# Minibinder variants against 2-amino-4-hydroxy-6-hydroxymethyldihydropteridine pyrophosphokinase

The target is a bacterial 2-amino-4-hydroxy-6-hydroxymethyldihydropteridine pyrophosphokinase.

Target sequence: MRIFIGIGSNLGDRRKNIERVIEEIKHLNIIKVKKVSNLYETEPVGGPPQDKFLNGVIEIETSISPKILLALLKTIEEEMGRKPSDVKWGPRQIDLDILLFGDLVIDDFDLKIPHPLMHKRRFVIEPLSEIAPEVMHPVLNKSISELFSPLKSNEKQ

Starting binder sequence: SEEERAFQKIVELARELEREGLVDAEVVRRIESLYARLQRAVREGRSVEELRRLVREGYRAIREALRKR

Folding the sequences together gives this model.
């Protein structure tokens, strides 16, 4: 079963934050990391540089349920989003999102799969199309490459 | 408290992992002991910083239990 996780950071050393989280995921005995996308930066017009995200997608394999995976990703977000800084308690942020979990469709209060906004977000669809363009969105019945096509023609990235 | 609610989710994750055979009972008992310490700290009016440190210990215990050797 193919499972895709979105990773994002918009504070501190964003690349190092993402790389550290991927390495910690690789060290878990219950998850195998299959593919890692390049990282992409969102450039909002007129926004300050610290509002820019760096985003990627990884493909994983695991035998744990979507509920357990979500709880585990939450623990990683909460534990690893912090690094020392000259500003005490300065904000650090890592976002981890379950994008797809095979063909499962889950719409629970605490867990929604496919991720409800993934198809509208170039910073999700672009890295996902890099590593899995052929994968089908189980609700929209479109491949990732088909979801990416209209986003490429829209220059508002 | 917010910290107690966060830790309850940690305990549930530990129990679910044990039911799946992914951690052993000793891990669950350790996490439940940390939760009891958190509940005591709440009753004693301990600082938010101390409560959050205990929650972080709970997150760490889960990750360490699942780490490759």
């Amino acid at each position: 079963m193919r499972i895709f996780i979105g990773i994002g950071s918009n504070l501190g050393d964003r690349r190092k934050n993402i790389e550290r989280v991927i390495e910690e995921i690789k060290h878990l005995n219950i998850i195998k990391v299959k593919k890692v996308s390049n990282l992409y930066e969102t450039e909002p017009v007129g926004g300050p540089p610290q509002d820019k995200f760096l985003n990627g997608v990884i493909e994983i394999e695991t035998s744990i349920s979507p509920k357990i995976l979500l709880a585990l990703l939450k623990t990683i977000e909460e534990e690893m989003g912090r690094k020392p800084s000259d500003v005490k308690w300065g904000p650090r942020q890592i976002d981890l999102d379950i994008l797809l979990f095979g063909d499962l469709v889950i719409d629970d209060f605490d867990l929604k799969i496919p991720h409800p906004l993934m198809h509208k977000r170039r910073f999700v669809i672009e890295p996902l199309s890099e590593i899995a363009p052929e994968v089908m969105h189980p609700v929209l019945n479109k491949s990732i490459s088909e979801l990416f096509s209209p986003l490429k023609s829209n220059e508002k990235q | 408290s917010e910290e107690e609610r966060a830790f309850q989710k940690i305990v549930e994750l530990a129990r679910e992992l044990e039911r799946e055979g992914l951690v052993d009972a000793e891990v669950v008992r350790r996490i439940e002991s940390l939760y009891a310490r958190l509940q005591r700290a709440v009753r004693e009016g301990r600082s938010v910083e101390e409560l959050r440190r205990l929650v972080r210990e709970g997150y760490r215990a889960i990750r360490e239990a699942l780490r490759k050797r």

All structures described here are computed models of the binder with its target, and all outcomes are predictions rather than measurements.

## Binder helix 3 and the target surface around E78

The first variant, Y59→R/R67→H, leaves predicted binding essentially unchanged from the starting design, which remains the reference. In binder helix 3, arginine 59 lies against target T75, E78 and E79, as the tyrosine does. In the binder's C-terminal loop, histidine 67 replaces a salt bridge to target E24 with a hydrogen bond and gives up the contact with target H27.

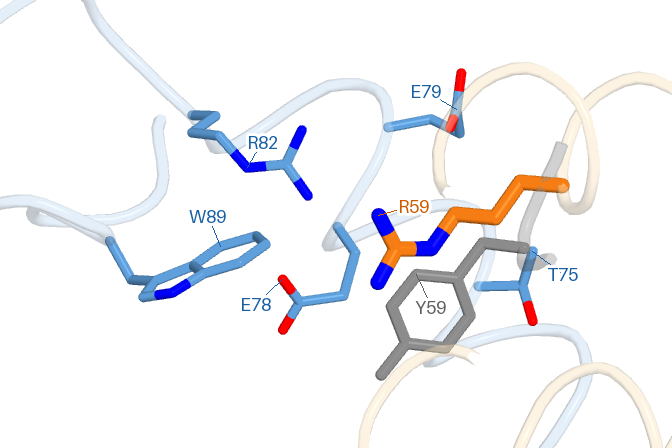
Y59→R near target T75, E78, E79, R82 and W89, with the old side chain in gray, the new one in orange and target residues in blue. Throughout, dashed lines are the polar contacts of just the one model drawn; only those that persist from model to model count as bonds in the text.

With I10→V/Y59→R, predicted affinity rises, and this variant becomes the reference. Position 10, in binder helix 1, has no lasting contact with the target as either residue, while R59 again covers target T75, E78 and E79. A positive charge plausibly suits these glutamates, although no salt bridge appears. Because the same arginine brings no gain alongside H67, the improvement cannot be assigned to it alone.

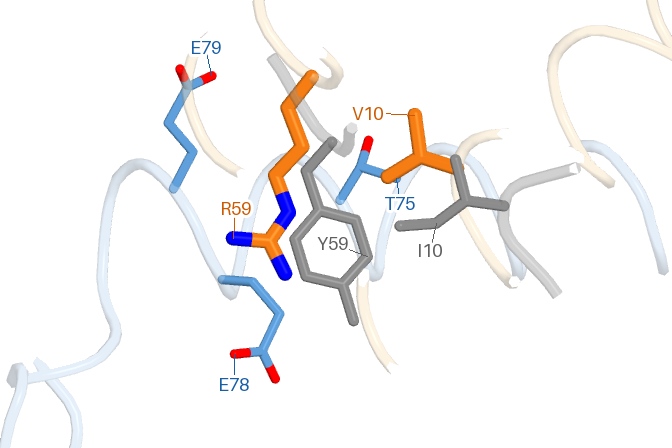
Y59→R and I10→V, shown with target T75, E78 and E79.

E2→Y/L66→N comes out behind in the prediction. Binder L66, at the end of helix 3, rests against target I30 and L72 and forms backbone hydrogen bonds with target N29. Asparagine keeps none of these interactions, and the binder adopts a different pose, in which its Y2 grazes target S63. Putting a polar amide on a hydrophobic patch is a likely cause, though the two mutations are not separated.

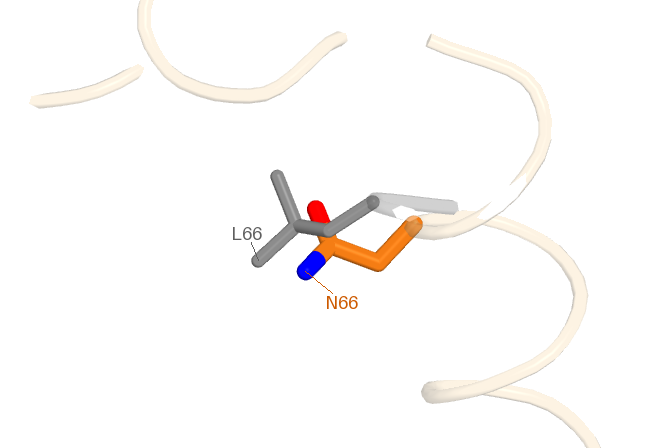
L66→N, with the old binder superimposed on the new pose and no target residue near enough to be drawn.

Predicted binding is strongly reduced by E20→R/R59→E. Arginine 20, in binder helix 1, makes fuller contact with target I68 than the glutamate does. Glutamate 59 stays on target T75 but loses E78 and E79, as might be expected from repulsion between carboxylates. Binder R63 also loses its salt bridge to target E24, while gaining a hydrogen bond to the backbone of target T75.

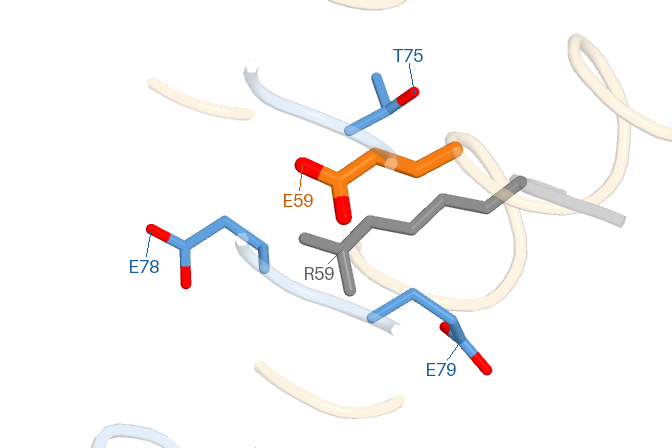
R59→E beside target T75, E78 and E79.

## The ends of helix 3's binding face

For R52→A/L66→F, predicted affinity falls sharply. Alanine 52 removes only a glancing contact between binder helix 3 and target P84. Phenylalanine 66 keeps the hydrogen bonds to target N29 and the contact with I30, but reaches target L28 in place of L72. Binder L22 loses target I30 and binder R67 loses target H27, whereas binder L17, R60 and R63 gain contacts with target I68, E79 and L28, respectively. The rearrangement suggests that the ring fits poorly where leucine sits, despite being hydrophobic.

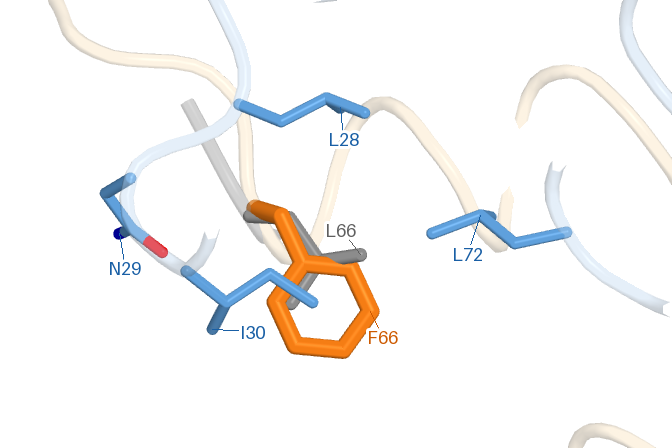
L66→F among target L28, N29, I30 and L72.

R52→I/R67→H comes out level with the reference in the prediction and is not carried forward. Isoleucine 52 has no stable contact with the target. Histidine 67 lies against target E24 and hydrogen-bonds to it, whereas the reference arginine lies against target H27. Neither binder arginine appears essential.

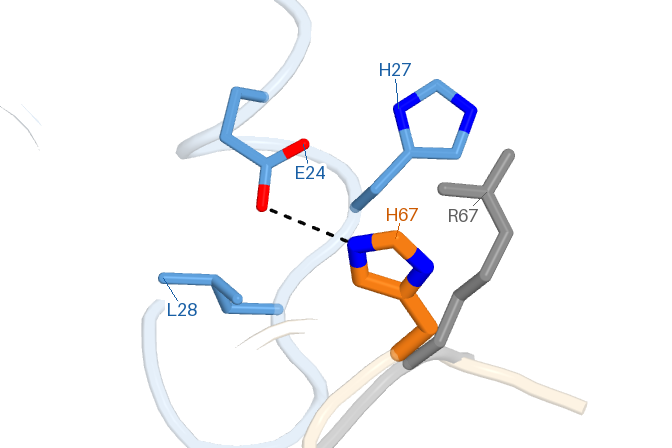
R67→H with target E24, H27 and L28.

## Helix 1 and the rim of the interface

Predicted binding is improved by E4→L/E16→A, which becomes the new reference. Both positions are in binder helix 1. Residue 4 stays clear of the target, and residue 16 touches target I68 before and after the mutation. A methyl group may suit that hydrophobic neighbor better than a carboxylate, and the pair also removes negative charge from a binder facing several target glutamates. The contacts themselves do not show which mutation helps.

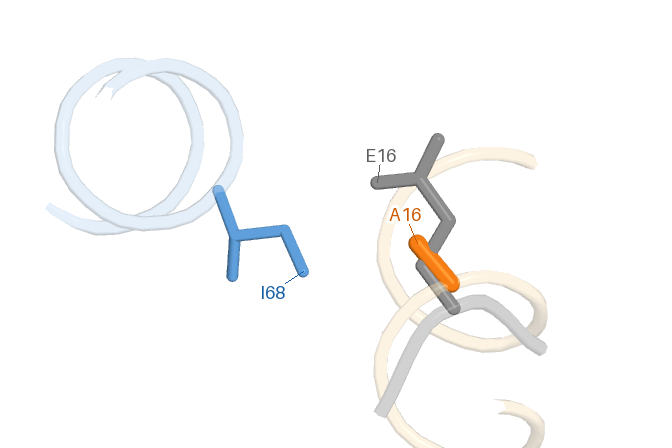
E16→A next to target I68.

The single mutation E2→R has no appreciable effect on predicted affinity, so the reference is retained. Neither side chain makes a persistent contact with the target, and this position near the binder's N-terminus appears to tolerate either charge.

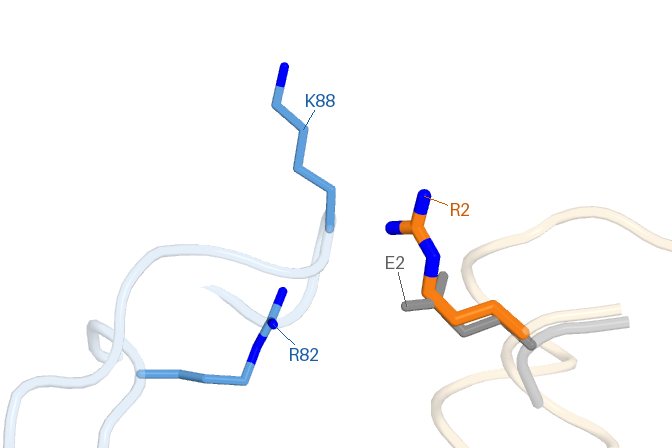
E2→R with target R82 and K88.

R56→G likewise leaves predicted binding about where it is and is not adopted. In the reference, this arginine of binder helix 3 only brushes target E79 and P84, and glycine retains a marginal contact with E79. The long side chain seems to contribute little in this background.

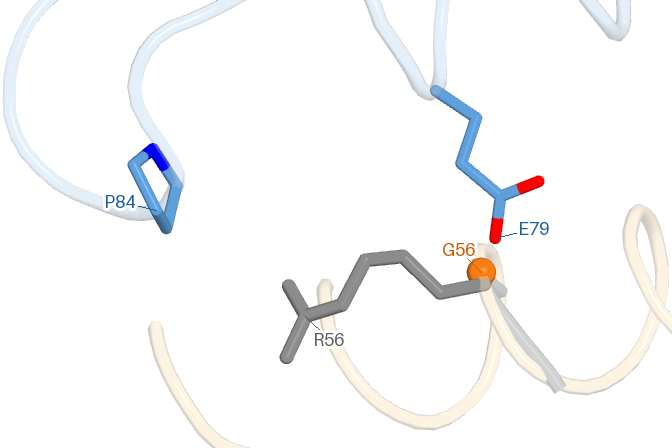
R56→G near target E79 and P84.

## The binder's C-terminus and the target loop at N29

With A65→G, predicted affinity falls. Both residues make only faint contact with target N29, so the contacts do not explain the result. Glycine generally favors helices less than alanine does, and it may loosen the end of binder helix 3 immediately before L66. Since glycine is tolerated at binder position 56, any such penalty would depend on location.

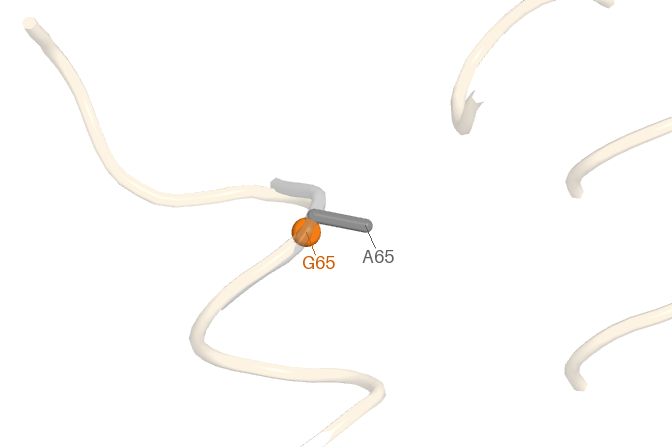
A65→G, with no target residue close enough to be drawn.

E2→A/L66→Y comes out far behind in the prediction. The model finds no reliable placement for the binder, so new contacts cannot be assigned. Binder position 2 is off the target in the reference and tolerates charge reversal, which makes tyrosine 66 the likelier cause. Its bulky ring and hydroxyl may be hard to accommodate where leucine meets target I30 and L72.

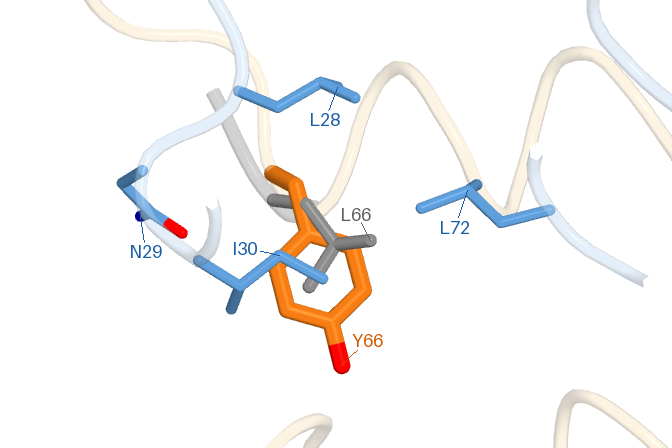
L66→Y with target L28, N29, I30 and L72.

Predicted binding is unchanged for E2→R/R67→H, and the reference stands. Binder R2 now reaches target W89, while binder H67 exchanges slight contacts with target H27 and N29 for a hydrogen bond to E24. These added interactions at the two ends of the binder bring no net gain.

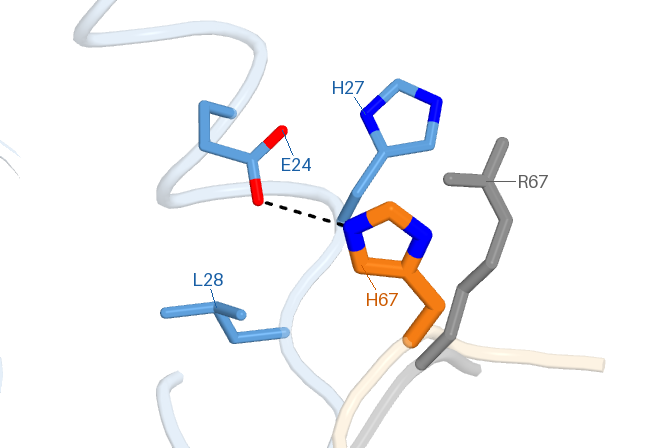
R67→H alongside target E24, H27 and L28.

L66→Q/R67→W causes a large fall in predicted affinity. Glutamine 66 barely reaches target N29 and loses leucine's hydrogen bonds and hydrophobic contacts. The pose shifts, and binder W67 takes over the site, hydrogen-bonding to target N29 through the backbone and lying against target I30, I64, I68 and L72. Binder L17 and E20 gain target I68, and binder R63 gains target L28. However, binder A16 leaves target I68, binder L22 leaves target I30, and binder K68 loses its hydrogen bond to the backbone of target K26. Covering the hydrophobic patch from a neighboring position apparently does not make up for the disturbed arrangement.

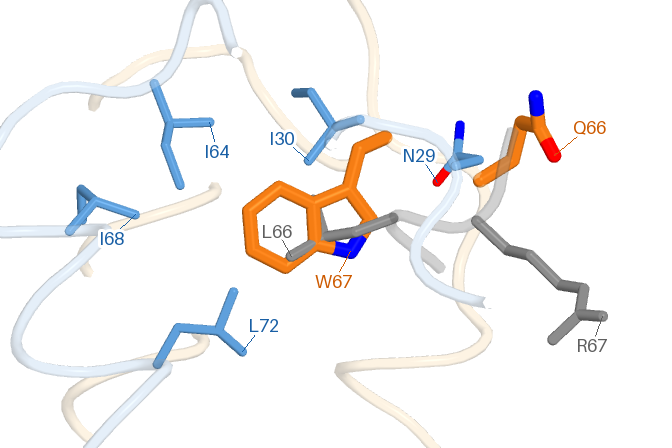
R67→W and L66→Q with target N29, I30, I64, I68 and L72, the old binder superimposed on the new pose.

## The contact faces of helices 1 and 3

E2→Q/R56→F ranks about even with the reference in the prediction and is not retained. Binder Q2 stays away from the target. Phenylalanine 56 settles against target E79, which the arginine only skims. The similar results with arginine, glycine and phenylalanine suggest a permissive position in this background.

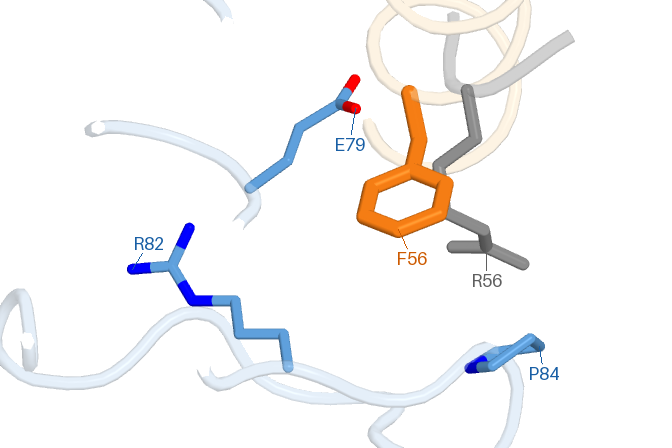
R56→F near target E79, R82 and P84.

Predicted binding is greatly reduced for L13→I/R52→Y. In binder helix 1, L13 contacts target A71 and L72, but isoleucine keeps only A71. Tyrosine 52 removes a positive charge close to target R82 and lightly touches target E78, and binder R63 loses its salt bridge to target E24. Isoleucine branches nearer the backbone than leucine and may fit this surface less well, although a contribution from the tyrosine cannot be excluded.

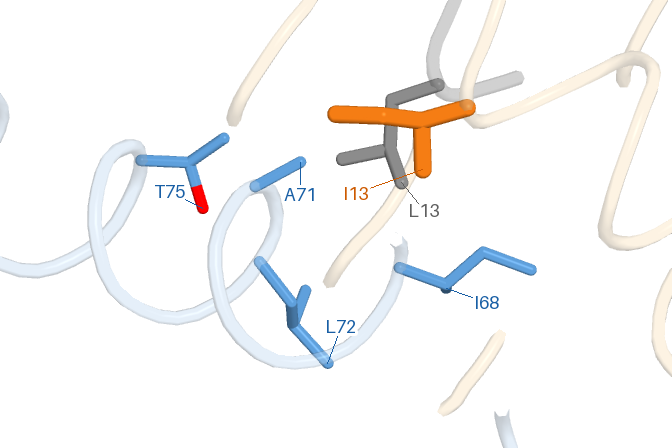
L13→I facing target I68, A71, L72 and T75.

R59→E/R67→Q falls well behind the reference in the prediction. Glutamine 67 keeps the arginine's slight contacts with target H27 and N29, and binder R63 gains target I76. Glutamate 59 still lies against target T75 and E78, but now holds a negative charge close to that of E78. Glutamate 59 is shared with the earlier E20→R/R59→E variant, which points to charge repulsion as a common cause.

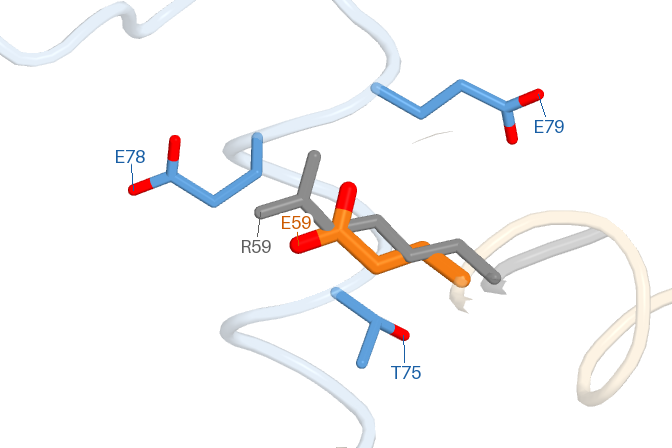
R59→E against target T75, E78 and E79.

For L17→N/L22→F, predicted affinity drops steeply, and no dependable binding pose is obtained. In the reference, L17 in binder helix 1 lightly touches target I30 and I68, and L22 in the following loop rests on target I30. A polar residue at 17 and a larger ring at 22 could each disrupt this hydrophobic cluster or the binder's own packing, but their effects cannot be told apart.

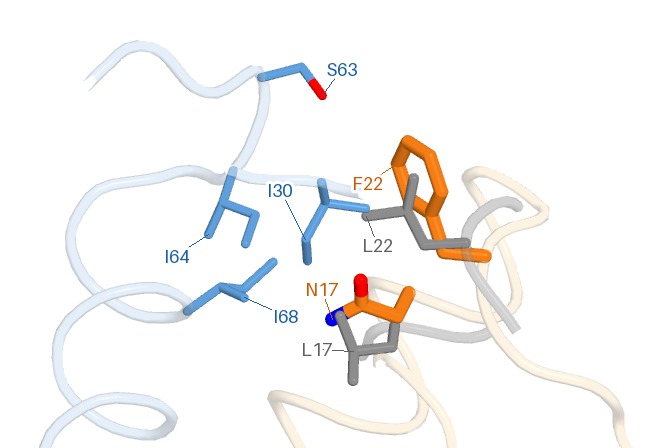
L22→F and L17→N with target I30, S63, I64 and I68.

R59→G comes out ahead in the prediction and becomes the reference. Glycine gives up the arginine's packing against target T75 and E78, retaining only a trace of contact with T75. Its neighbors in binder helix 3 gain instead: V55 and R56 now lie against target E78, and R63 reaches target L28. Removing the side chain may let the helix settle more closely, without introducing the repulsion inferred for glutamate. As the only mutation in this variant, it accounts for the gain.

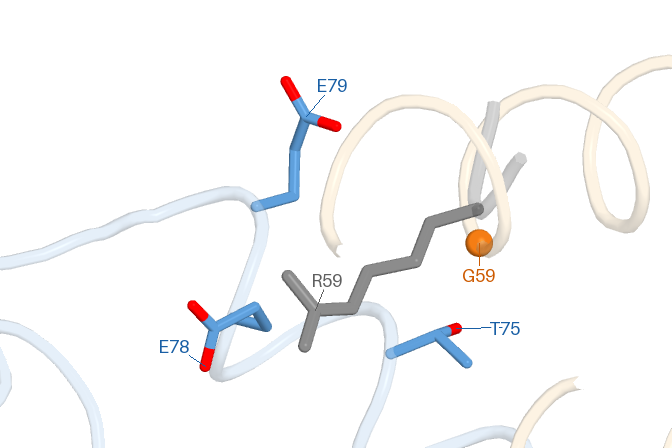
R59→G opposite target T75, E78 and E79.

## The complete interface

The best design overall carries E4→L/I10→V/E16→A/Y59→G relative to the start. It comes out far ahead of the starting design in the prediction, and its interface is modelled with confidence.

Final binder sequence: SEELRAFQKVVELARALEREGLVDAEVVRRIESLYARLQRAVREGRSVEELRRLVREGGRAIREALRKR

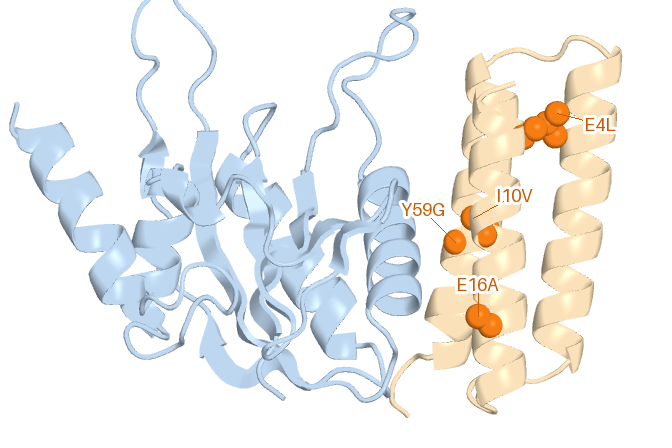
The final complex, with the target in pale blue, the binder in pale orange and the side chains that differ from the start as orange spheres.

The predictions favor aliphatic side chains against the target's hydrophobic patch of I30, I68, A71 and L72, supplied by binder L13, A16, L17, L22 and L66. Leucine appears best suited to position 66, where it also forms backbone hydrogen bonds with target N29. Every variant with an amide or aromatic side chain there comes out behind, although each carries a second mutation. Paired mutations likewise argue for keeping leucine at 13, 17 and 22. Alanine is preferred to glycine at binder position 65, and binder K68 extends the interface along target K26 to N29, with hydrogen bonds to the backbone of K26 and H27.

Toward the target's acidic residues, the models favor positive charge with room to approach. Binder R63 forms salt bridges with target E24 and E79 and hydrogen-bonds to T75, binder R60 pairs with target E79, and binder V55 and R56 cover target E78. Neither R60 nor R63 is mutated, so their importance is inferred from their contacts. At binder position 59, glycine is preferred to arginine and glutamate is best avoided. Binder positions 2, 52, 56 and 67 accept some substitutions with little change, and extra contacts there bring no predicted gain. The predictions thus favor a binder that preserves its leucines, stays small at 59 and keeps negative charge away from target E78 and E79.